Tuning a nanobody against pineapple dynein light chain

The target is a dynein light chain from pineapple, Ananas comosus. The site is a largely helical surface where acidic side chains lie beside a small patch of cysteine and alanine. The binder is a 114-residue nanobody, numbered sequentially along its chain rather than by an antibody convention.

Target sequence: MAEGAAASVARLRVSDNNRKKPAAKITLKSADMAEEMREEVFCCARAAFDGHAMEKDVAEYIKKEFDRNHGPTWHCIVGGNFGSFVTHETNHFIYFYIESKAGLLFKSG

Starting nanobody: DVQLQESGGGLVQAGGSLRLSCAASGSLDSLIYVGWWRQAPGKEREFVARIGRDGKIRLADSVKGRFTISIDSAENTLALQMNRLKPEDTAVYYCFALGYSAYWGQGTQVTVSS

Structure prediction before any mutation:
């Protein structure tokens, strides 16, 4: 049996075994992006929607976060219905839904 | 709120070894993984290694066979053992935790001289 602390990140504990409400549902639609960065996008998007009501503010939050953590220049669009076609740097593109909203994040420039 | 603090960086000659440590305060909602990223001068942050909630380890191809990620149970810290260091490993190394939110440490400088 596992002894707890050996392979555990227990000092970085999840708040408890019962999390807050389930996180917003994310559906990946298309990506040219490494798995670790995709997971970061999803966490960032959830935080953005939790903290901001307007889609413009959500998009700005996500874009600024990625510029800060991964360097400029990122672009982000959030909305209900839109078509898009963009040129992006290799490995720096993701298109996803969070609940009923579409999110597009990519690096170009 | 979570704070991450790295230590163990420094100057080392090529072929040498360093061990980085990361201590955390606070707790994470819904942990996915903890790990390390690095940023070399003039470059973007690059994934280095992670340990997931299930204990599964993943390393970037560029460090496989040279770096080992582990939990130091005696110190209750995340560790990155870096062996056979190359000048290309020179970077600021960031401790990183991903759960409901993403948390970054302040970074520790690792410099590998030829």
């Amino acid at each position: 049996m596992a002894e707890g602390a050996a392979a555990s990140v227990a000092r970085l504990r999840v708040s408890d075994n019962n999390r807050k409400k389930p996180a917003a549902k994310i559906t990946l639609k298309s990506a040219d992006m490494a798995e670790e960065m995709r997971e970061e996008v999803f966490c960032c998007a959830r935080a953005a929607f939790d903290g901001h009501a307007m889609e413009k503010d959500v998009a700005e939050y996500i874009k600024k976060e990625f510029d800060r953590n991964h360097g400029p220049t990122w672009h982000c669009i959030v909305g209900g219905n839109f078509g898009s076609f963009v040129t992006h740097e290799t490995n720096h593109f993701i298109y996803f839904y969070i609940e009923s909203k579409a999110g597009l994040l990519f690096k170009s420039g | 709120d979570v704070q991450l603090q790295e230590s163990g960086g420094g100057l080392v000659q090529a072929g040498g070894s360093l061990r980085l440590s990361c201590a955390a305060s606070g707790s994470l909602d819904s942990l996915i993984y903890v790990g390390w990223w690095r940023q070399a001068p003039g470059k973007e942050r690059e994934f280095v290694a992670r340990i997931g909630r299930d204990g599964k380890i993943r390393l970037a191809d560029s460090v496989k066979g040279r770096f080992t990620i582990s939990i130091d149970s005696a110190e209750n810290t995340l560790a990155l053992q870096m062996n056979r260091l190359k000048p290309e490993d020179t970077a600021v190394y960031y401790c990183f935790a991903l759960g409901y939110s993403a948390y970054w440490g302040q970074g520790t400088q690792v410099t590998v001289s030829s």

Nothing here comes from the bench: every structure and every effect on binding is a computational prediction. Each mutant is built on the incumbent, the best design so far, and compared with it. All edits are in the nanobody.

1. Problem: Tyr33 in CDR1 rests against the target's Glu36. In the model, does Y33R tighten or loosen the complex? Solution: It loosens it, and the mutant has no reliable pose. Arginine looks a natural partner for glutamate, but the ring's packing may matter more than extra charge.

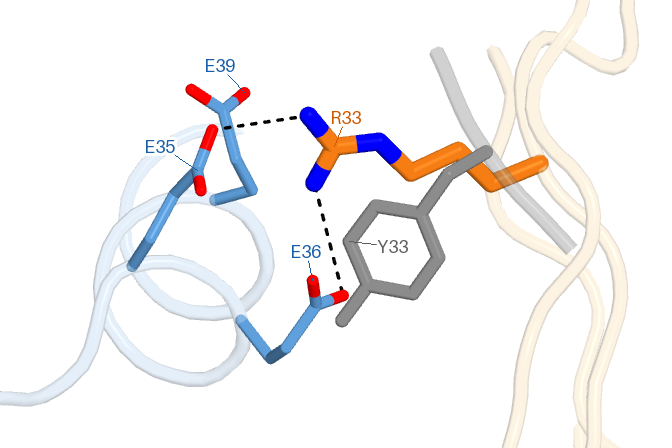
Y33R near the target's Glu35, Glu36 and Glu39, with the old side chain gray, the new one orange and target residues blue. Each close-up shows one of several predicted models, with close polar atoms joined by dashes; the text goes by what most predictions agree on, which may be fewer bonds.

2. Problem: Leu98 in CDR3 nestles against the target's Glu39, Glu40 and Cys43. Is predicted binding better after L98F, or not? Solution: Not. It's worse, with no trustworthy placement. A rigid ring is probably too bulky for the space leucine fills.

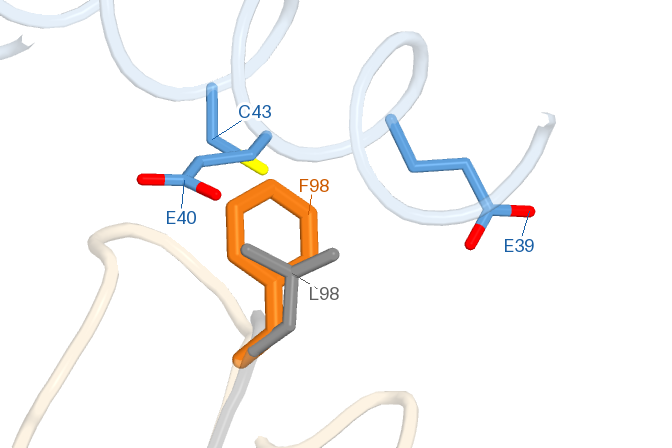
L98F, overlaid on the incumbent's pose, beside the target's Glu39, Glu40 and Cys43.

3. Problem: Ser27 in CDR1 touches the target's Arg13. Does S27E help or hurt predicted binding? Solution: Neither, so the incumbent stays. Glu27 finds no lasting partner, and the nanobody's Ile71 loses contact with the target's Ser8. Nearby opposite charges do not guarantee a salt bridge.

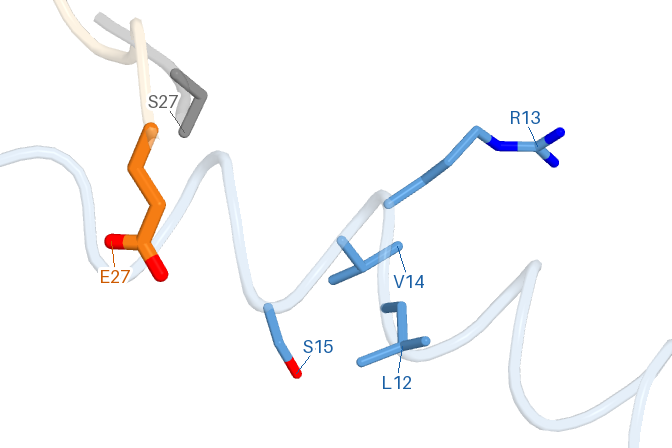
S27E near the target's Leu12, Arg13, Val14 and Ser15.

4. Problem: Leu31 in CDR1 meets the target's Val9 and Val14, while Tyr100 in CDR3 hydrogen-bonds to its Asp50. Would L31F/Y100V be a step backward? Solution: Yes, predicted binding worsens and the pose becomes uncertain. Valine cannot make that hydrogen bond and phenylalanine may crowd its neighbors, but either edit could be responsible.

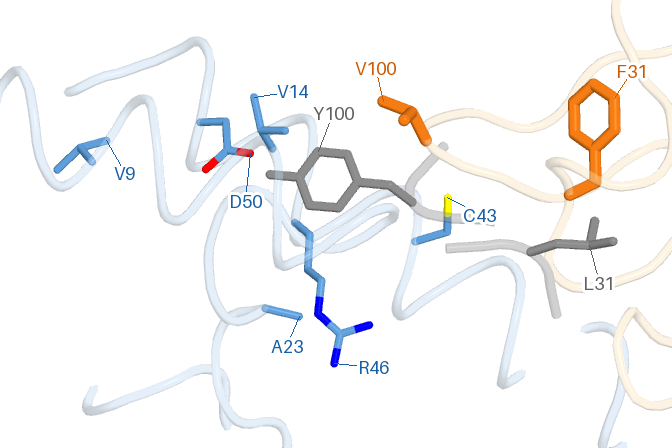
L31F/Y100V with the target's Val9, Val14, Cys43, Arg46 and Asp50.

5. Problem: Val34 in CDR1 contacts the target's Val9 and Leu12, and Arg58 in CDR2 forms salt bridges with its Glu35 and Glu36. Does V34A/R58Q tighten or loosen the modelled complex? Solution: It loosens it greatly, leaving no dependable pose. Lost hydrophobic bulk and lost charge could each contribute.

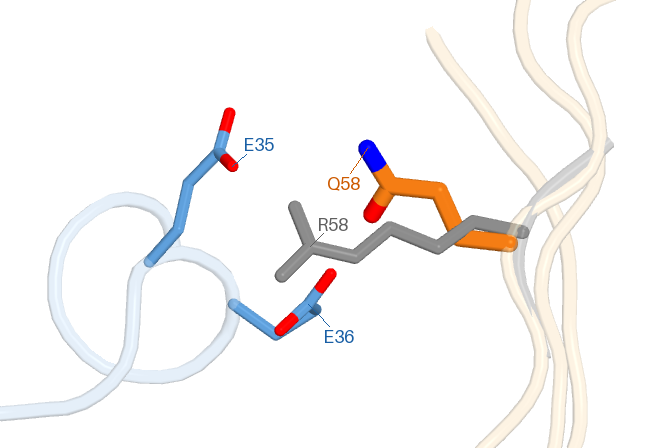
R58Q, overlaid on the incumbent's pose, beside the target's Glu35 and Glu36.

6. Problem: Is predicted binding better after R58N alone, which replaces the arginine paired with the target's Glu35 and Glu36? Solution: No, it's worse, and the model cannot settle on a placement. Short, neutral asparagine probably lacks the reach and charge these glutamates favor.

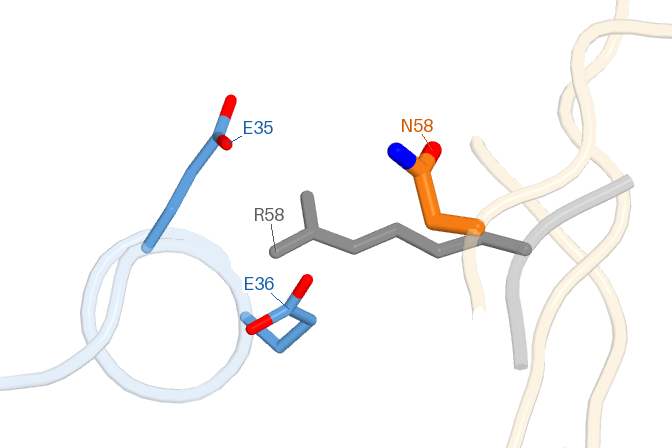
R58N beside the target's Glu35 and Glu36.

7. Problem: Ile51 in CDR2 has no steady contact with the target. Does I51R help or hurt predicted binding? Solution: It hurts, and the pose is unreliable. The contacts don't explain this, though isoleucine here often faces a nanobody's core, where a charge would be unwelcome.

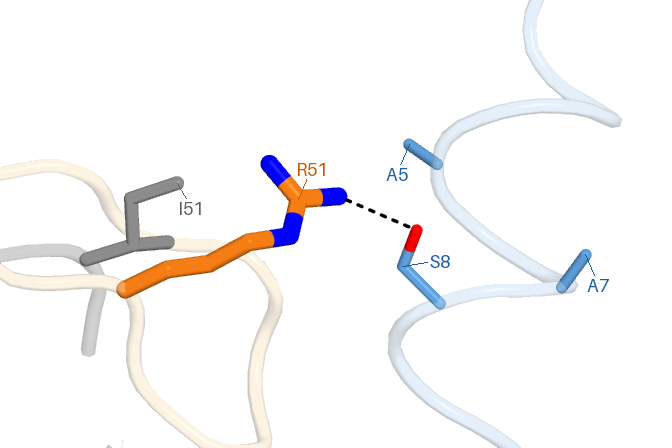
I51R near the target's Ala5, Ala7 and Ser8.

8. Problem: Ile32 in CDR1 leans on the target's Cys43. Would I32F be a step backward? Solution: Yes, computed binding weakens, with no convincing pose. As at position 98, an aromatic ring may fit poorly beside this cysteine.

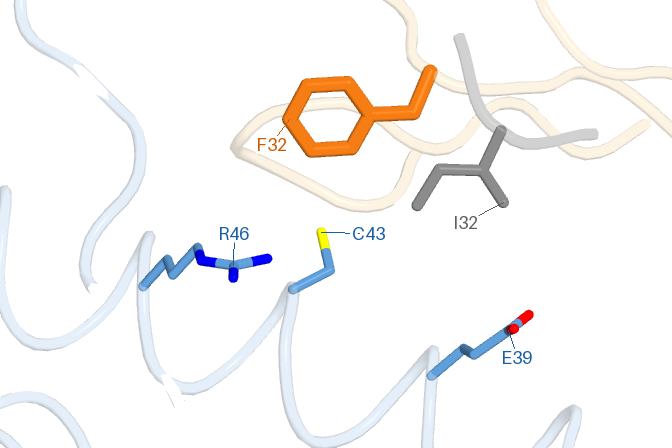
I32F near the target's Glu39, Cys43 and Arg46.

9. Problem: Arg53 in CDR2 just grazes the target's Val14, and Ala102 in CDR3 has no steady partner. Does R53F/A102P tighten or loosen the modelled complex? Solution: It tightens it, and this mutant becomes the incumbent. Pro102 sits against the target's Glu40, while Phe53 only brushes its Ala6 and Val14. The nanobody's Tyr100 adds packing against Asp50, and its Asn76 lets go of Arg11. Proline may brace CDR3, but the pair shares the credit.

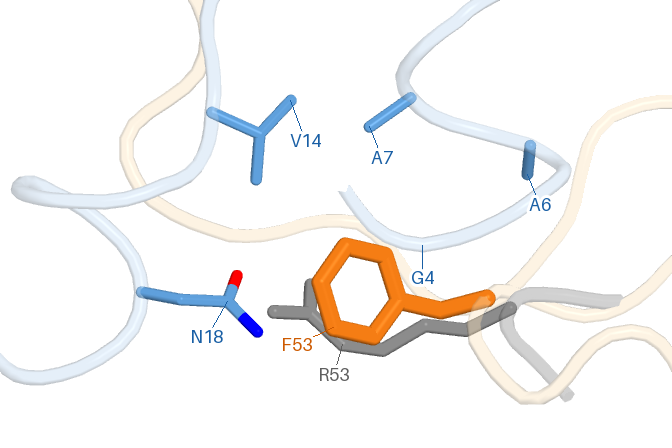
R53F near the target's Ala6, Ala7 and Val14.

10. Problem: Arg58 still pairs with the target's Glu35 and Glu36, and Tyr100 lies against its Ala47 and Asp50, hydrogen-bonding to the latter. Is predicted binding better after R58N/Y100R, or not? Solution: Not. It's far worse, with no credible pose. A new arginine near Asp50 does not rescue R58N, and its own effect cannot be separated out.

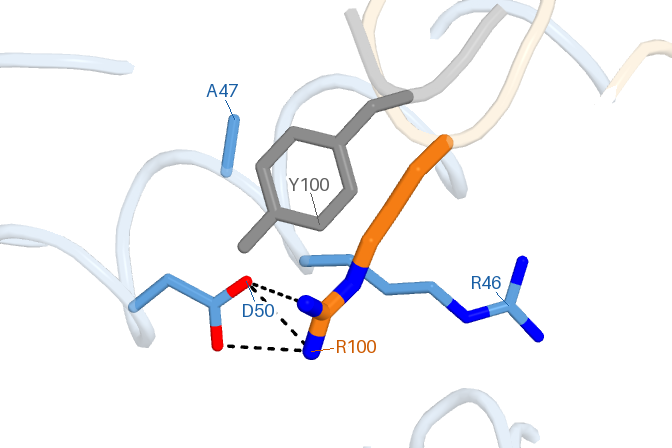
Y100R beside the target's Arg46, Ala47 and Asp50.

11. Problem: Leu31 now touches the target's Ala6, and Arg50 in CDR2 makes salt bridges with its Glu36 and Glu39. Does L31M/R50K help or hurt predicted binding? Solution: It helps greatly, and both edits join the incumbent. Lys50 keeps the salt bridges and also presses against Glu36, while Met31 has no steady contact. As the pose shifts, the nanobody's Tyr33 meets Glu39 and its Phe53 meets Arg11, while contacts with the target's Ala5 and Leu12 are shed. Slimmer lysine may seat better among the glutamates, though neither edit is tested alone.

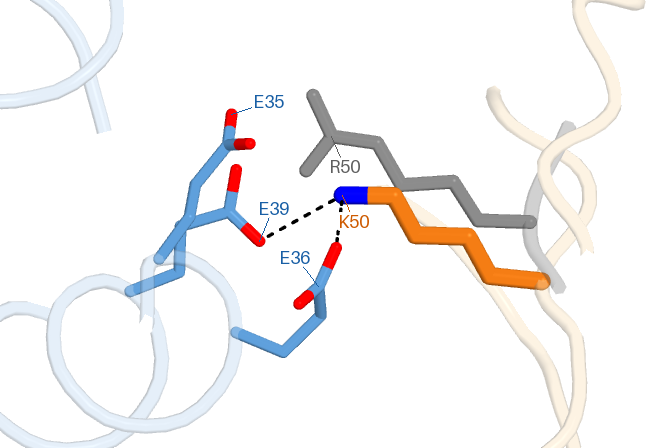
R50K beside the target's Glu35, Glu36 and Glu39.

12. Problem: Pro102 now fits against the target's Glu40, Cys43 and Cys44. Would P102G be a step backward? Solution: Yes, predicted binding falls sharply and the placement becomes doubtful. Glycine removes the ring and frees the backbone, probably costing both packing and loop shape.

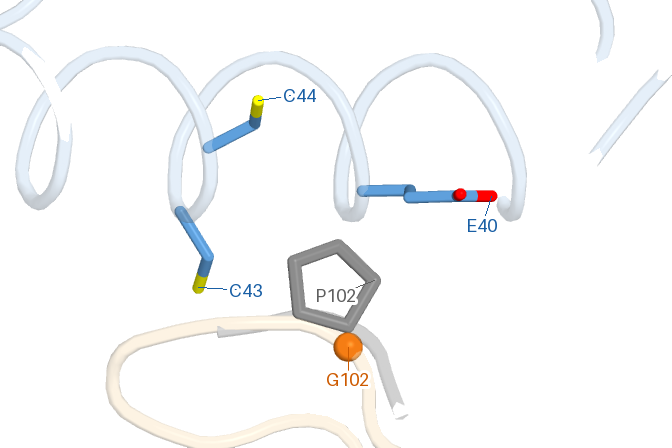
P102G beside the target's Glu40, Cys43 and Cys44.

13. Problem: In CDR3, Leu98 contacts the target's Glu39 and Cys43, and Gly99 skims that same cysteine. Does L98F/G99N tighten or loosen the modelled complex? Solution: It loosens it badly, and no reliable pose emerges. Both edits add bulk, which suggests crowding. L98F has already fared poorly alone, so Asn99's share is unclear.

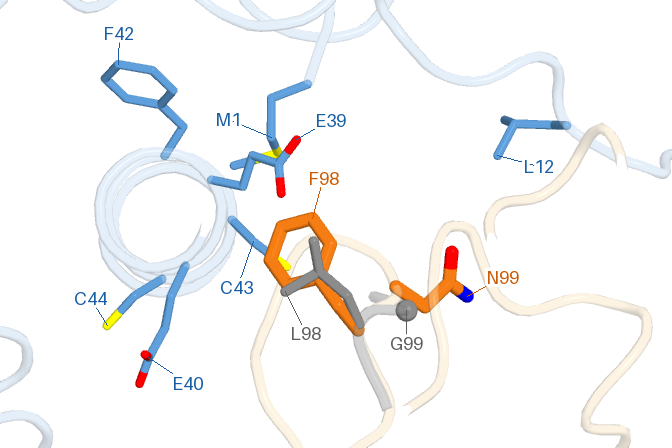
L98F/G99N, overlaid on the incumbent's pose, near the target's Glu39, Glu40, Phe42, Cys43 and Cys44.

14. Problem: Phe53 rests on the target's Arg11, and Pro102 on its Glu40, Cys43 and Cys44. Is predicted binding better after F53R/P102A restores the starting residues, or not? Solution: Not. It's much worse. Arg53 has no stable partner, and Ala102 only grazes Glu40 and Cys43. In the shifted pose, the nanobody's Tyr33 and Leu98 pick up Glu36 and Glu40, but its Phe96 and Tyr100 lose packing on Glu40 and Asp50. Together with P102G, this suggests that proline matters, without settling the role of Phe53.

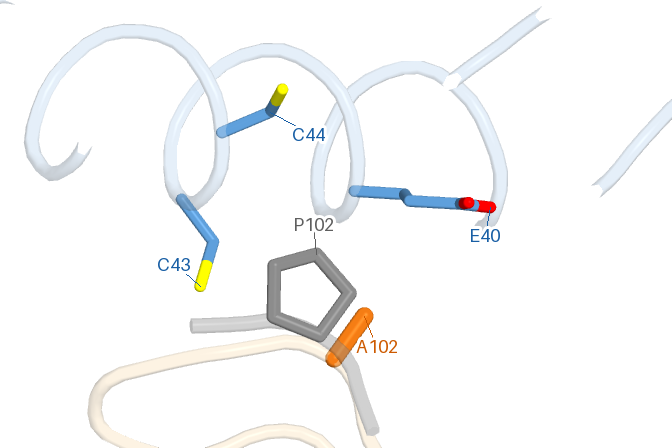
P102A beside the target's Glu40, Cys43 and Cys44.

15. Problem: Ser101 in CDR3 makes only glancing contact with the target's Cys43 and Ala47. Does S101P help or hurt predicted binding? Solution: It helps, giving a new incumbent. Pro101 settles onto Ala47 and the pose shifts. The nanobody's Tyr33 now hydrogen-bonds to Glu39, its Trp37 reaches Met37, and its Tyr100 gives up Asp50 while gaining Cys43. Phe53 leaves the target's Arg11. Adjacent prolines may hold the loop in a shape that suits this nonpolar patch.

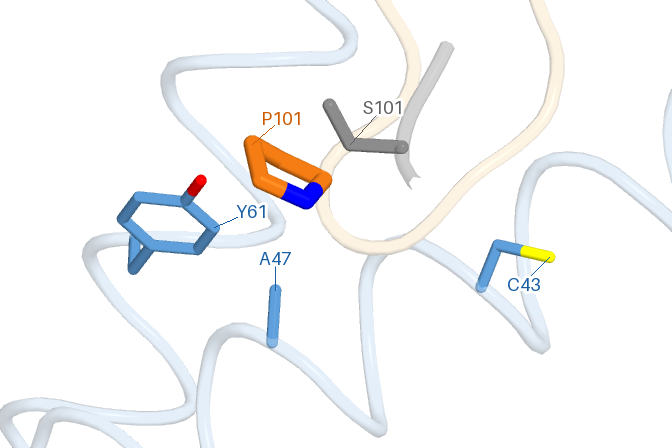
S101P near the target's Cys43, Ala47 and Tyr61.

16. Problem: Tyr100 now lies against the target's Cys43 and Arg46. Would Y100V be a step backward? Solution: No, it is a predicted step forward, and the mutant becomes the incumbent. The pose shifts, and Val100 keeps those contacts while adding Ala47. With the Asp50 hydrogen bond already gone, a compact side chain may fit better. Mutant 4 carried the same edit, but alongside L31F and when that bond was still there to lose.

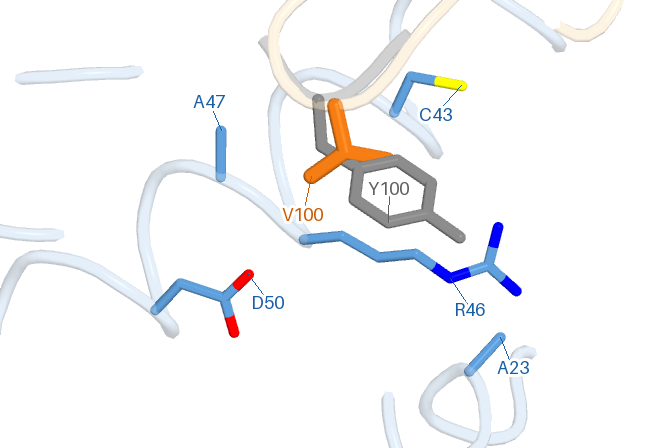
Y100V near the target's Cys43, Arg46, Ala47 and Asp50.

17. Problem: Tyr33 now hydrogen-bonds to the target's Glu39. In this setting, does Y33R tighten or loosen the modelled complex? Solution: It loosens it greatly, with no dependable pose. Arginine has fared poorly here in both backgrounds, perhaps because it sacrifices the ring and adds charge where positions 50 and 58 already supply it.

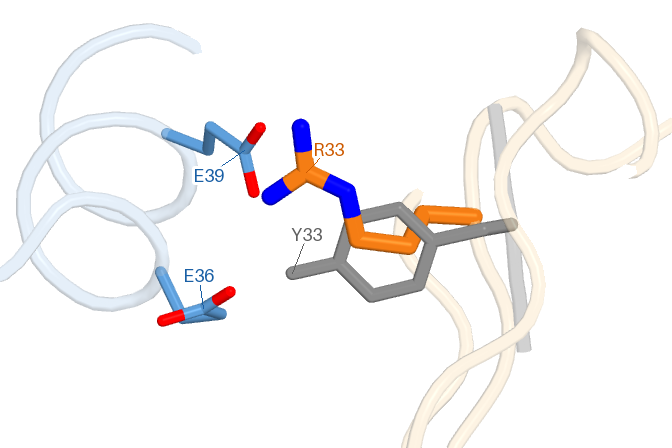
Y33R, overlaid on the incumbent's pose, beside the target's Glu36 and Glu39.

The best design is mutant 16, carrying L31M/R50K/R53F/Y100V/S101P/A102P. It is predicted to bind far better than the starting nanobody, and its interface is modelled with confidence.

Final nanobody: DVQLQESGGGLVQAGGSLRLSCAASGSLDSMIYVGWWRQAPGKEREFVAKIGFDGKIRLADSVKGRFTISIDSAENTLALQMNRLKPEDTAVYYCFALGVPPYWGQGTQVTVSS

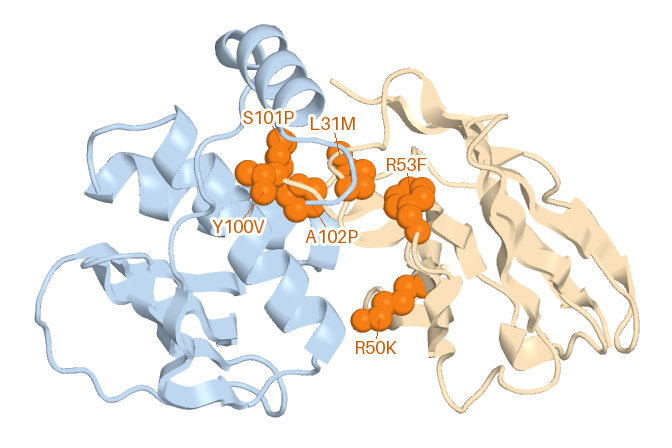
The whole final complex, with the target pale blue, the nanobody pale orange and side chains that differ from the start as orange spheres.

So what does this target want? At its Glu35, Glu36 and Glu39, the predictions favor long, positive side chains, the nanobody's Lys50 and Arg58, with Tyr33 as a hydrogen-bonding aromatic neighbor. Along the target's Cys43, Cys44 and Ala47, they favor a compact, nonpolar and probably stiff CDR3: Leu98, Pro101, Pro102 and, with those prolines in place, Val100.

Residues left unedited complete the modelled interface. The nanobody's Trp37, Phe47, Phe96 and Trp104 provide aromatic packing across the target's Glu36, Glu40, Asn69 and His70. Its Arg45 hydrogen-bonds to the backbone of Asn69, and its Glu44 engages His92 and Lys107 despite the nearby like charge of Glu89.

The predictions argue against phenylalanine at nanobody positions 32 and 98, arginine at 33 and 51, a neutral residue at 58, and giving up the proline at 102. Even on this acidic surface, they favor well-placed charge and close fit over simply adding positive residues.